Client: The target is 5-hydroxyisourate hydrolase, with this sequence: MAFCAVSPATGPWLSGTEDSQADSMSDAGNGSLTTHVLNTVTGLPAAGLVIRLDQLVEPGPQWRELAQRYTDTDGRCQPLLAAGQAKAGTYKLRFETAPYWQGLGHTSFYPYVEVIFTITDPAQKLHVPLLISPYSYTTYRGS

The starting minibinder is: MSDKARRMTRVVERLVKYDADFSEGIARWILSAFMPVGSEDFRLVEREAKRMIAEEARRRRAAKQ

Backbone model:
């Protein structure tokens, strides 16, 4: 069972637009922040994994939660930042990996995984995949 | 092909599908964390990764014609 929240409130209407093109652009279309979680024990997507996105409240040390998502059967979720929502700043993705592994009968070495990164150009599309096992994780910046 | 090589081939296939910047260099870097560079497993999955990356690039170019 996957529950995915409706996308954030849309901005003001602009002249003559259709939303069908947004659907064809995929998750990374318009300055989106997206992720993809893959289970390297099986080689398959990690479904039902909780992901939280926080933004650093400058100058710190406080974080503000921006989004919470569940991965779907393809290991993906709704964009963590919709088009026009990205701002320059420091962000943190938190992947709740231990409950995921516990549900599959594995003990995770990591209680969770956090990936901290900086957005400097809010117009840049960002994709942050996470490859996981009970004892390792790997990430990189894609688009 | 070992079971690890099969699993990593599936992982690479999905990374190719969903990451427009996925490259042979990224593939080699990721694979080196799971199998020795130069091993039979590494060579097999690297070969498959190269094929999948090239095919996806062709699909994207054809779609833009």
């Amino acid at each position: 069972m996957a529950f995915c929240a409706v996308s954030p409130a849309t901005g003001p209407w602009l002249s003559g637009t259709e939303d069908s093109q947004a659907d064809s652009m995929s998750d990374a279309g318009n300055g989106s922040l997206t992720t993809h979680v893959l289970n390297t024990v099986t080689g398959l997507p990690a479904a039902g994994l909780v992901i939280r996105l926080d933004q650093l409240v400058e100058p710190g040390p406080q974080w503000r939660e921006l989004a919470q998502r569940y991965t779907d059967t393809d290991g993906r979720c709704q964009p963590l930042l919709a088009a026009g929502q990205a701002k320059a700043g420091t962000y943190k993705l938190r992947f709740e990996t231990a409950p995921y592994w516990q549900g599959l009968g594995h003990t995770s070495f990591y209680p969770y995984v956090e990936v901290i990164f900086t957005i400097t150009d809010p117009a840049q599309k960002l994709h942050v995949p996470l490859l996981i096992s009970p004892y390792s994780y790997t990430t990189y910046r894609g688009s | 092909m070992s079971d690890k090589a099969r699993r990593m081939t599936r992982v690479v296939e999905r990374l190719v599908k969903y990451d427009a910047d996925f490259s042979e260099g990224i593939a080699r870097w990721i694979l080196s964390a799971f199998m020795p560079v130069g091993s039979e497993d590494f060579r097999l999955v690297e070969r498959e990764a190269k094929r999948m990356i090239a095919e996806e690039a062709r699909r994207r170019r054809a779609a833009k014609q």

Consultant: All the structures and outcomes here are computed predictions, and none comes from an experiment.

Client: The first trial is R14V. In the binder's first helix, Arg14 lies against the target's Leu38 and Pro45 and forms a salt bridge with its Asp74. What happens?

Consultant: Computed binding goes down sharply. Val14 keeps only the Leu38 contact, and the binder shifts. A short, beta-branched side chain probably has too little reach here, and it also suits a helix poorly.

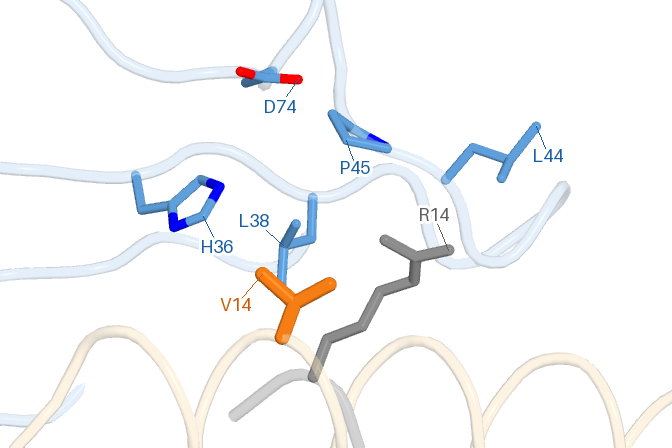
R14V is shown near target Leu38, Pro45 and Asp74, with the old side chain gray, the new one orange and target residues blue. Dashes in these pictures mark polar contacts in a single prediction; the text counts only contacts that most of the models share.

Client: What about D19I? The binder's loop residue Asp19 touches target His127 and Tyr140, and hydrogen-bonds to Tyr140 and the Ser143 backbone.

Consultant: It is predicted to be strongly deleterious. The binder sits differently, with Ile19 against target Leu38 and Leu131. Isoleucine's side chain cannot make those hydrogen bonds, which may be what holds the loop in place.

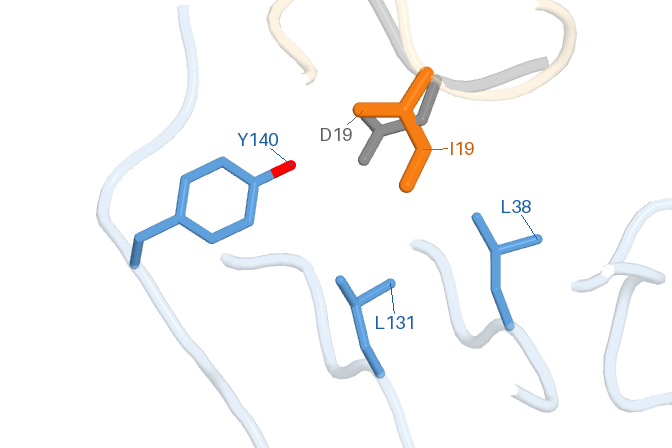
D19I is shown with target Leu38, Leu131 and Tyr140, the old binder laid onto the new pose.

Client: And D19N, putting an amide in place of the carboxylate that bonds to target Tyr140 and Ser143?

Consultant: That is computed to be very unfavorable, and the binder has no reliable placement. Asparagine is nearly the same size as aspartate, so the charge, or the pair of accepting oxygens, seems to matter.

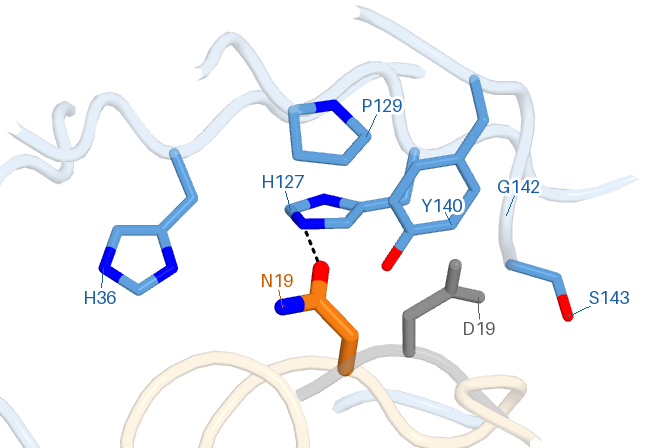
D19N is shown among target His127, Tyr140 and Ser143.

Client: In the same binder loop, Asp21 touches target Gly142 and hydrogen-bonds to Ser143. How does D21G fare?

Consultant: Computed binding goes up, and D21G is carried forward. Gly21 bonds to target Ser143 through its own backbone, so that link needs no side chain. Glycine may let the loop turn more comfortably.

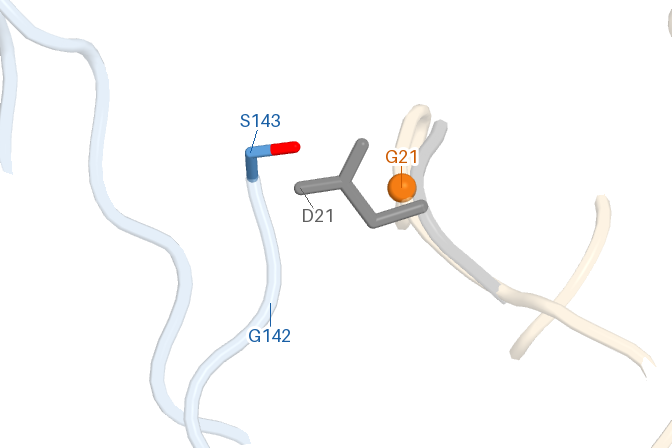
D21G is shown beside target Gly142 and Ser143.

Client: K4L changes the binder's Lys4, which sits in the first helix without any lasting target contact. What is the result?

Consultant: It is predicted to be beneficial, making K4L/D21G the best design so far. Leu4 has no lasting contact either, so the interface doesn't explain the gain. An effect on the binder's own helix is possible.

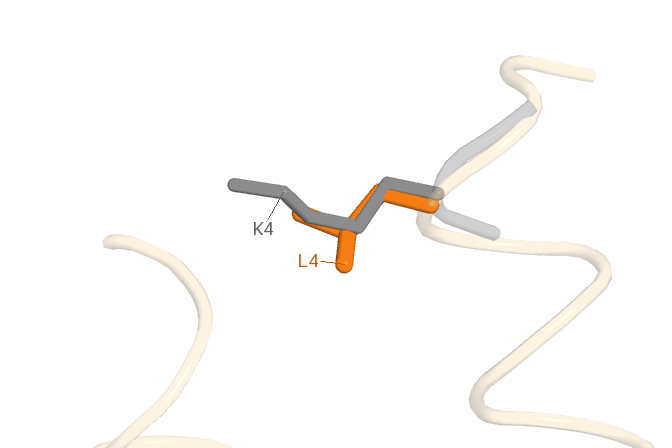
K4L is shown with no target residue near enough to draw.

Client: In the binder's second helix, Ile30 rests against target Tyr140. What does I30Y do?

Consultant: Computed binding falls far below that of the best design so far. The complex becomes uncertain, so no new contacts can be trusted. The tyrosine ring may be too bulky for the space isoleucine fills.

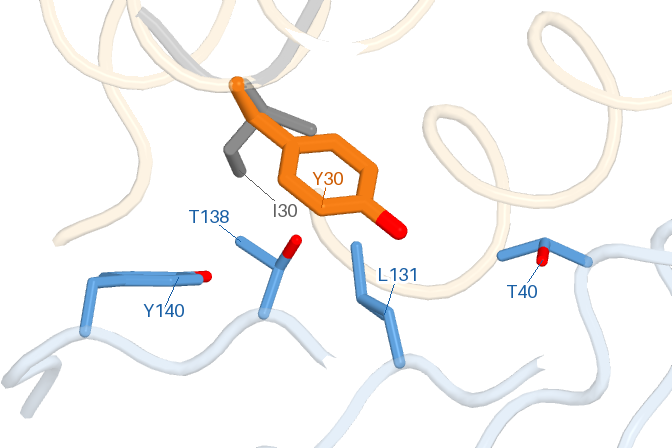
I30Y is laid onto the earlier design's pose, near target Leu131, Thr138 and Tyr140.

Client: What about D19Y? The binder's Asp19 now touches target His127 and Gly142, and still bonds to Tyr140 and the Ser143 backbone.

Consultant: The substitution is computed to be highly unfavorable, with no dependable binding arrangement. A large neutral ring probably cannot reproduce the carboxylate's close hydrogen bonds.

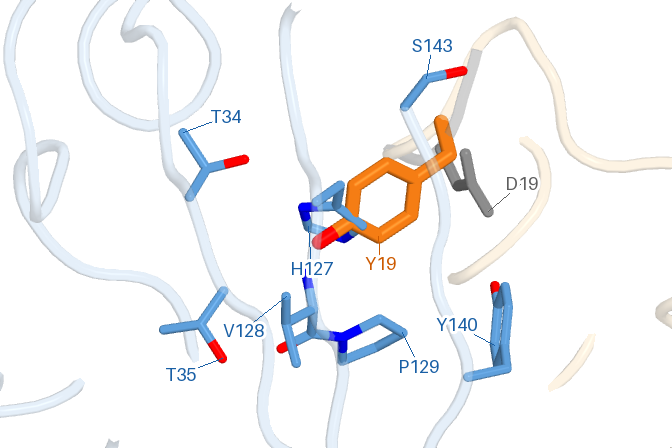
D19Y is laid onto the earlier design's pose, among target His127, Pro129 and Tyr140.

Client: Phe34, in the binder's second helix, leans on target Thr40. How does F34R compare?

Consultant: It is predicted to be severely deleterious. Arg34 still touches Thr40 and even adds a hydrogen bond to it. That bond apparently cannot make up for losing the nonpolar ring, which may also support the binder's fold.

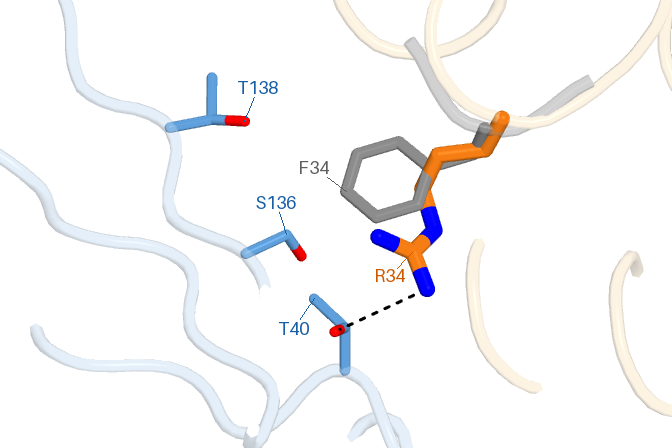
F34R is shown with target Thr40, Ser136 and Thr138.

Client: In the binder's first helix, Arg10 hydrogen-bonds to the backbone of target Thr42 and touches Gly43. What comes of R10H?

Consultant: The prediction is neutral, and Arg10 stays. His10 loses the bond and only grazes Gly43, suggesting that this bond contributes little.

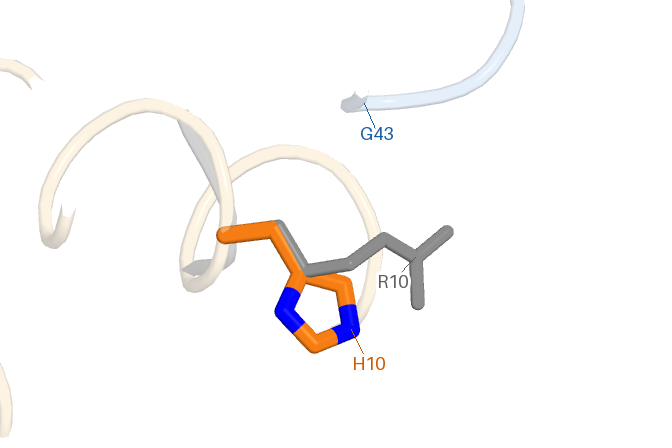
R10H is shown by target Gly43, the old binder laid onto the new pose.

Client: And D19V, at the binder aspartate that meets target His127, Tyr140, Gly142 and Ser143?

Consultant: Computed binding drops steeply, and where the binder sits is unclear. Valine is compact, but it likely leaves the target's polar groups without a partner.

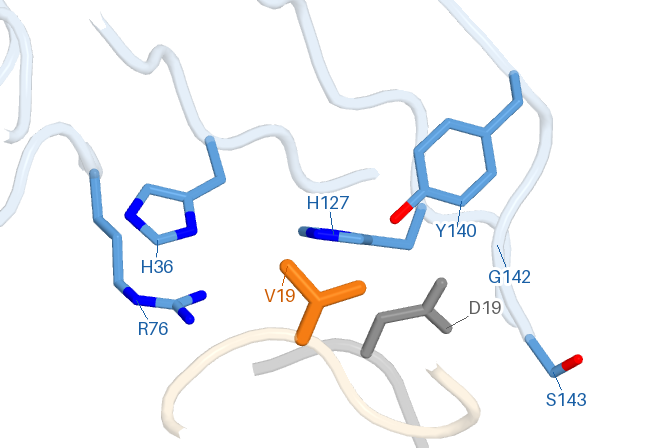
D19V is shown among target His127, Tyr140, Gly142 and Ser143.

Client: The binder's loop residue Phe22 lies against target Tyr140. What is predicted for F22E?

Consultant: A strongly deleterious effect, with no convincing placement on the target. Glutamate removes an aromatic contact and puts a charge where Tyr140 probably prefers nonpolar cover.

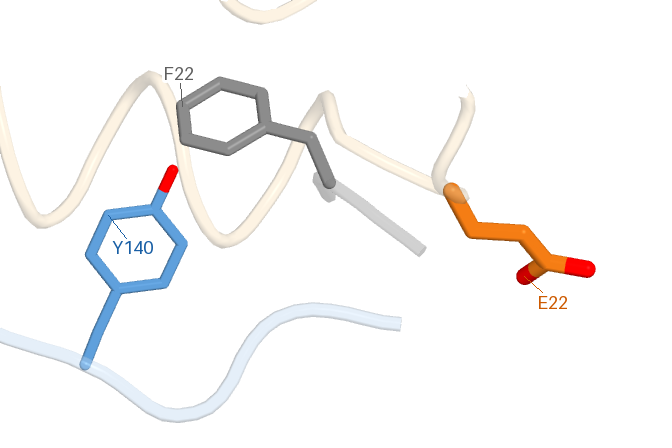
F22E is shown next to target Tyr140.

Client: D19W puts an indole where the binder's Asp19 bonds to target Tyr140 and Ser143. How does that go?

Consultant: It is computed to be very unfavorable. The binder's position is unresolved, but crowding may add to the cost of losing the carboxylate.

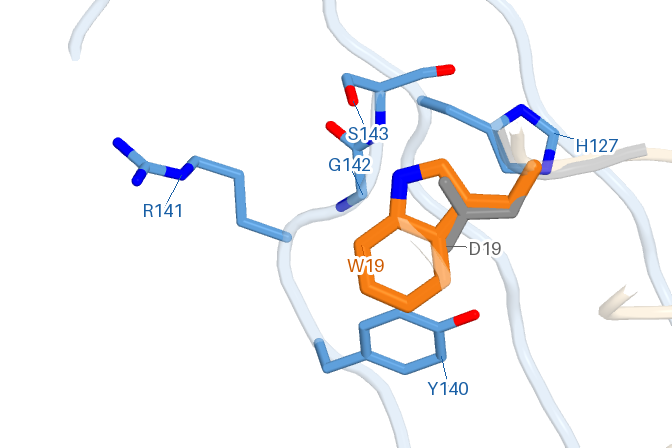
D19W is laid onto the earlier design's pose, near target His127, Tyr140 and Ser143.

Client: And D19A, trimming that same partner of target Tyr140 and Ser143 to a methyl group?

Consultant: Computed binding goes down by a wide margin, again without a trustworthy complex. Alanine should fit easily, so bulk alone is unlikely to explain the losses at this position.

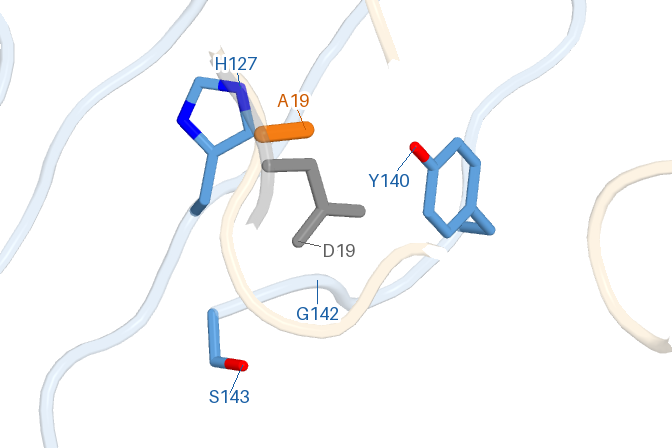
D19A is laid onto the earlier design's pose, with target His127, Tyr140, Gly142 and Ser143.

Client: Val11, in the binder's first helix, contacts target Gly43 and Leu131. What does V11H give?

Consultant: It is predicted to be highly deleterious. His11 touches target Leu38, Asn39, Thr40, Gly43 and Leu44 and bonds to the Asn39 backbone, but leaves Leu131. The binder's Arg7 gains a contact with target Gly43, while its Arg14 meets target His36 and bonds to the Gly43 backbone. Target Asp74 loses its links to binder Arg14 and Tyr18. The larger, polar ring seems to disturb a snug fit, so added contacts need not mean a better interface.

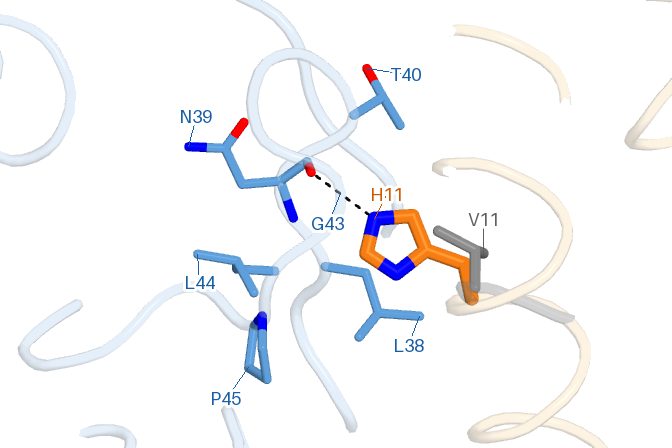
V11H is shown with target Leu38, Asn39, Thr40 and Gly43, the old binder laid onto the new pose.

Client: What about R14Q? The binder's Arg14 touches target Leu38 and Pro45 and pairs with Asp74.

Consultant: This is computed to be favorable, and the best design so far becomes K4L/R14Q/D21G. Gln14 lies against target His36 and Leu38. The salt bridge is gone, as is the hydrogen bond from binder Tyr18 to target Asp74, so neither appears essential. Valine's problem was therefore more likely its shape or lack of polarity: glutamine is longer, polar and comfortable in a helix.

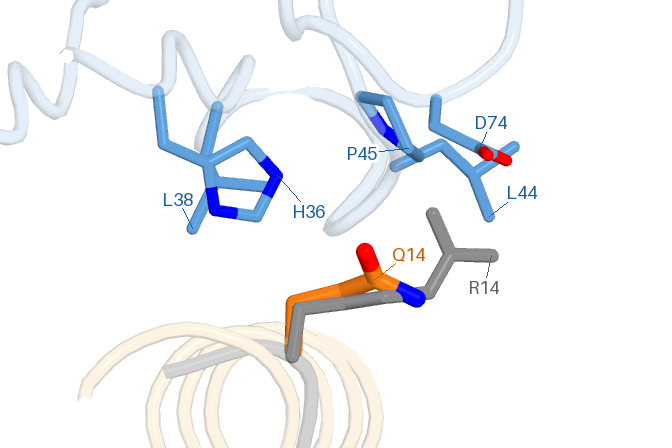
R14Q is shown with target His36, Leu38, Pro45 and Asp74.

Client: In that design, Asp19 touches target His127, Tyr140 and Gly142, with its hydrogen bonds intact. How does D19Q do?

Consultant: Computed binding goes down heavily, and no clear docking emerges. Glutamine can form hydrogen bonds, but it presumably lacks the charge and geometry this site prefers.

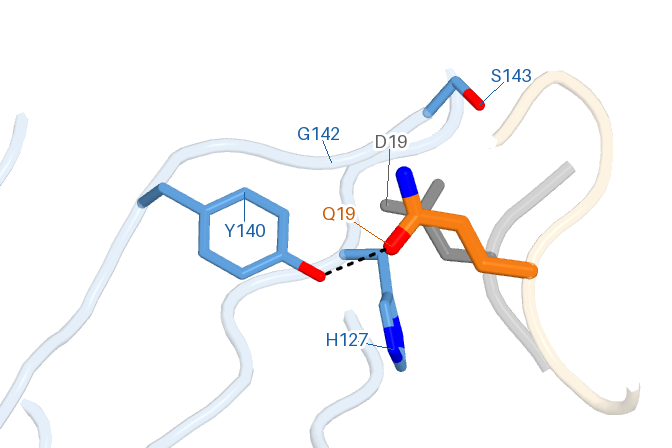
D19Q is shown among target His127, Tyr140, Gly142 and Ser143.

Client: Tyr18, in the binder's first helix, rests on target His36 and Arg76. What happens with Y18L?

Consultant: The substitution is predicted to be strongly deleterious. Leu18 touches the same residues, so the contacts alone don't account for it. A flat aromatic ring may lie against histidine and arginine better than leucine can.

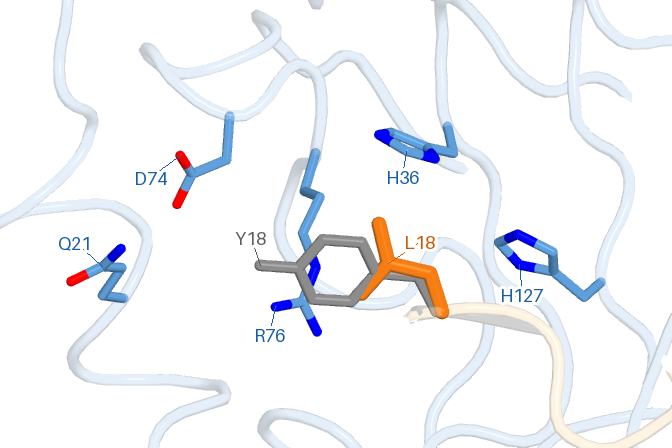
Y18L is shown near target His36, Asp74 and Arg76.

Client: And D19H, placing an imidazole where the binder's Asp19 bonds to target Tyr140 and Ser143?

Consultant: That is computed to be very unfavorable, leaving the binding arrangement in doubt. As with the amides, polarity seems to be no substitute for a small, negatively charged group.

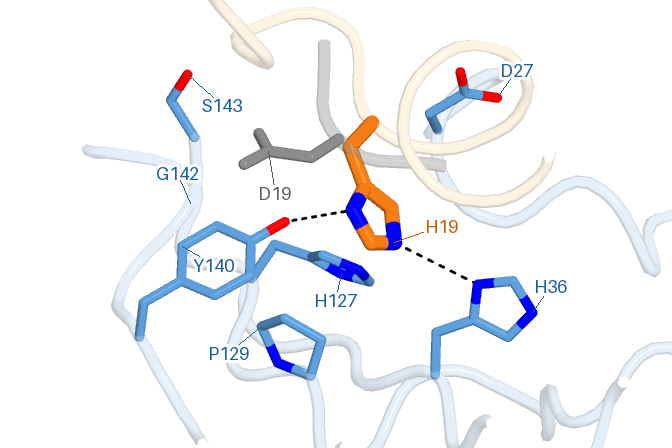
D19H is shown with target His127, Tyr140 and Ser143.

Client: R10Q replaces the binder arginine that reaches the target's Thr42 backbone and Gly43. What is the effect?

Consultant: Computed binding is about unchanged, and the substitution is not kept. Gln10 touches Gly43 without bonding to Thr42, which again suggests a tolerant position.

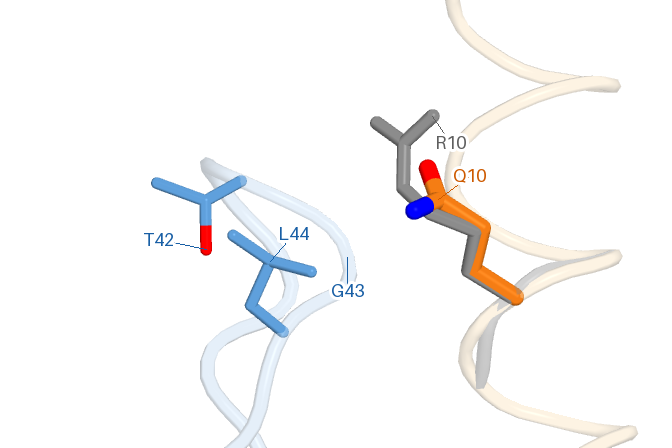
R10Q is shown beside target Thr42, Gly43 and Leu44.

Client: Which design is best overall?

Consultant: K4L/R14Q/D21G, which is predicted to bind far better than the start and has a confidently modelled interface. Its sequence is: MSDLARRMTRVVEQLVKYDAGFSEGIARWILSAFMPVGSEDFRLVEREAKRMIAEEARRRRAAKQ

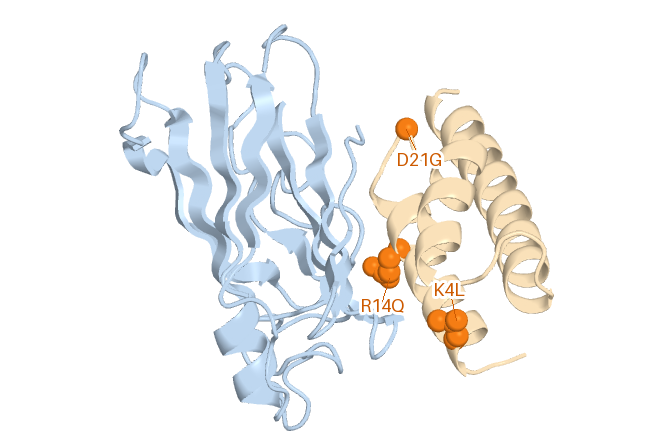
The whole final complex is shown with the target pale blue, the binder pale orange and the K4L/R14Q/D21G changes as orange spheres.

Client: What does this target want from a binder?

Consultant: The predictions favor aspartate at binder position 19, hydrogen-bonded to target Tyr140 and the Ser143 backbone. Every replacement tried is computed to be far worse, though glutamate is untested. They also favor nonpolar cover for target Tyr140, from the binder's aromatic Phe22 and aliphatic Ile30. Elsewhere, they favor the binder's small, nonpolar Val11 against target Gly43 and Leu131, its aromatic Tyr18 against His36 and Arg76, and its Phe34 against Thr40. Binder Arg7, Leu15 and Ile26 also make contacts, but no trial tests them.

On the binder, the predictions prefer glutamine at 14, glycine at 21 and leucine at 4, while position 10 accepts arginine, histidine or glutamine. They argue against valine at 14, leucine at 18, larger rings at 11 or 30, and charged replacements for either phenylalanine, even when the exchange adds a hydrogen bond.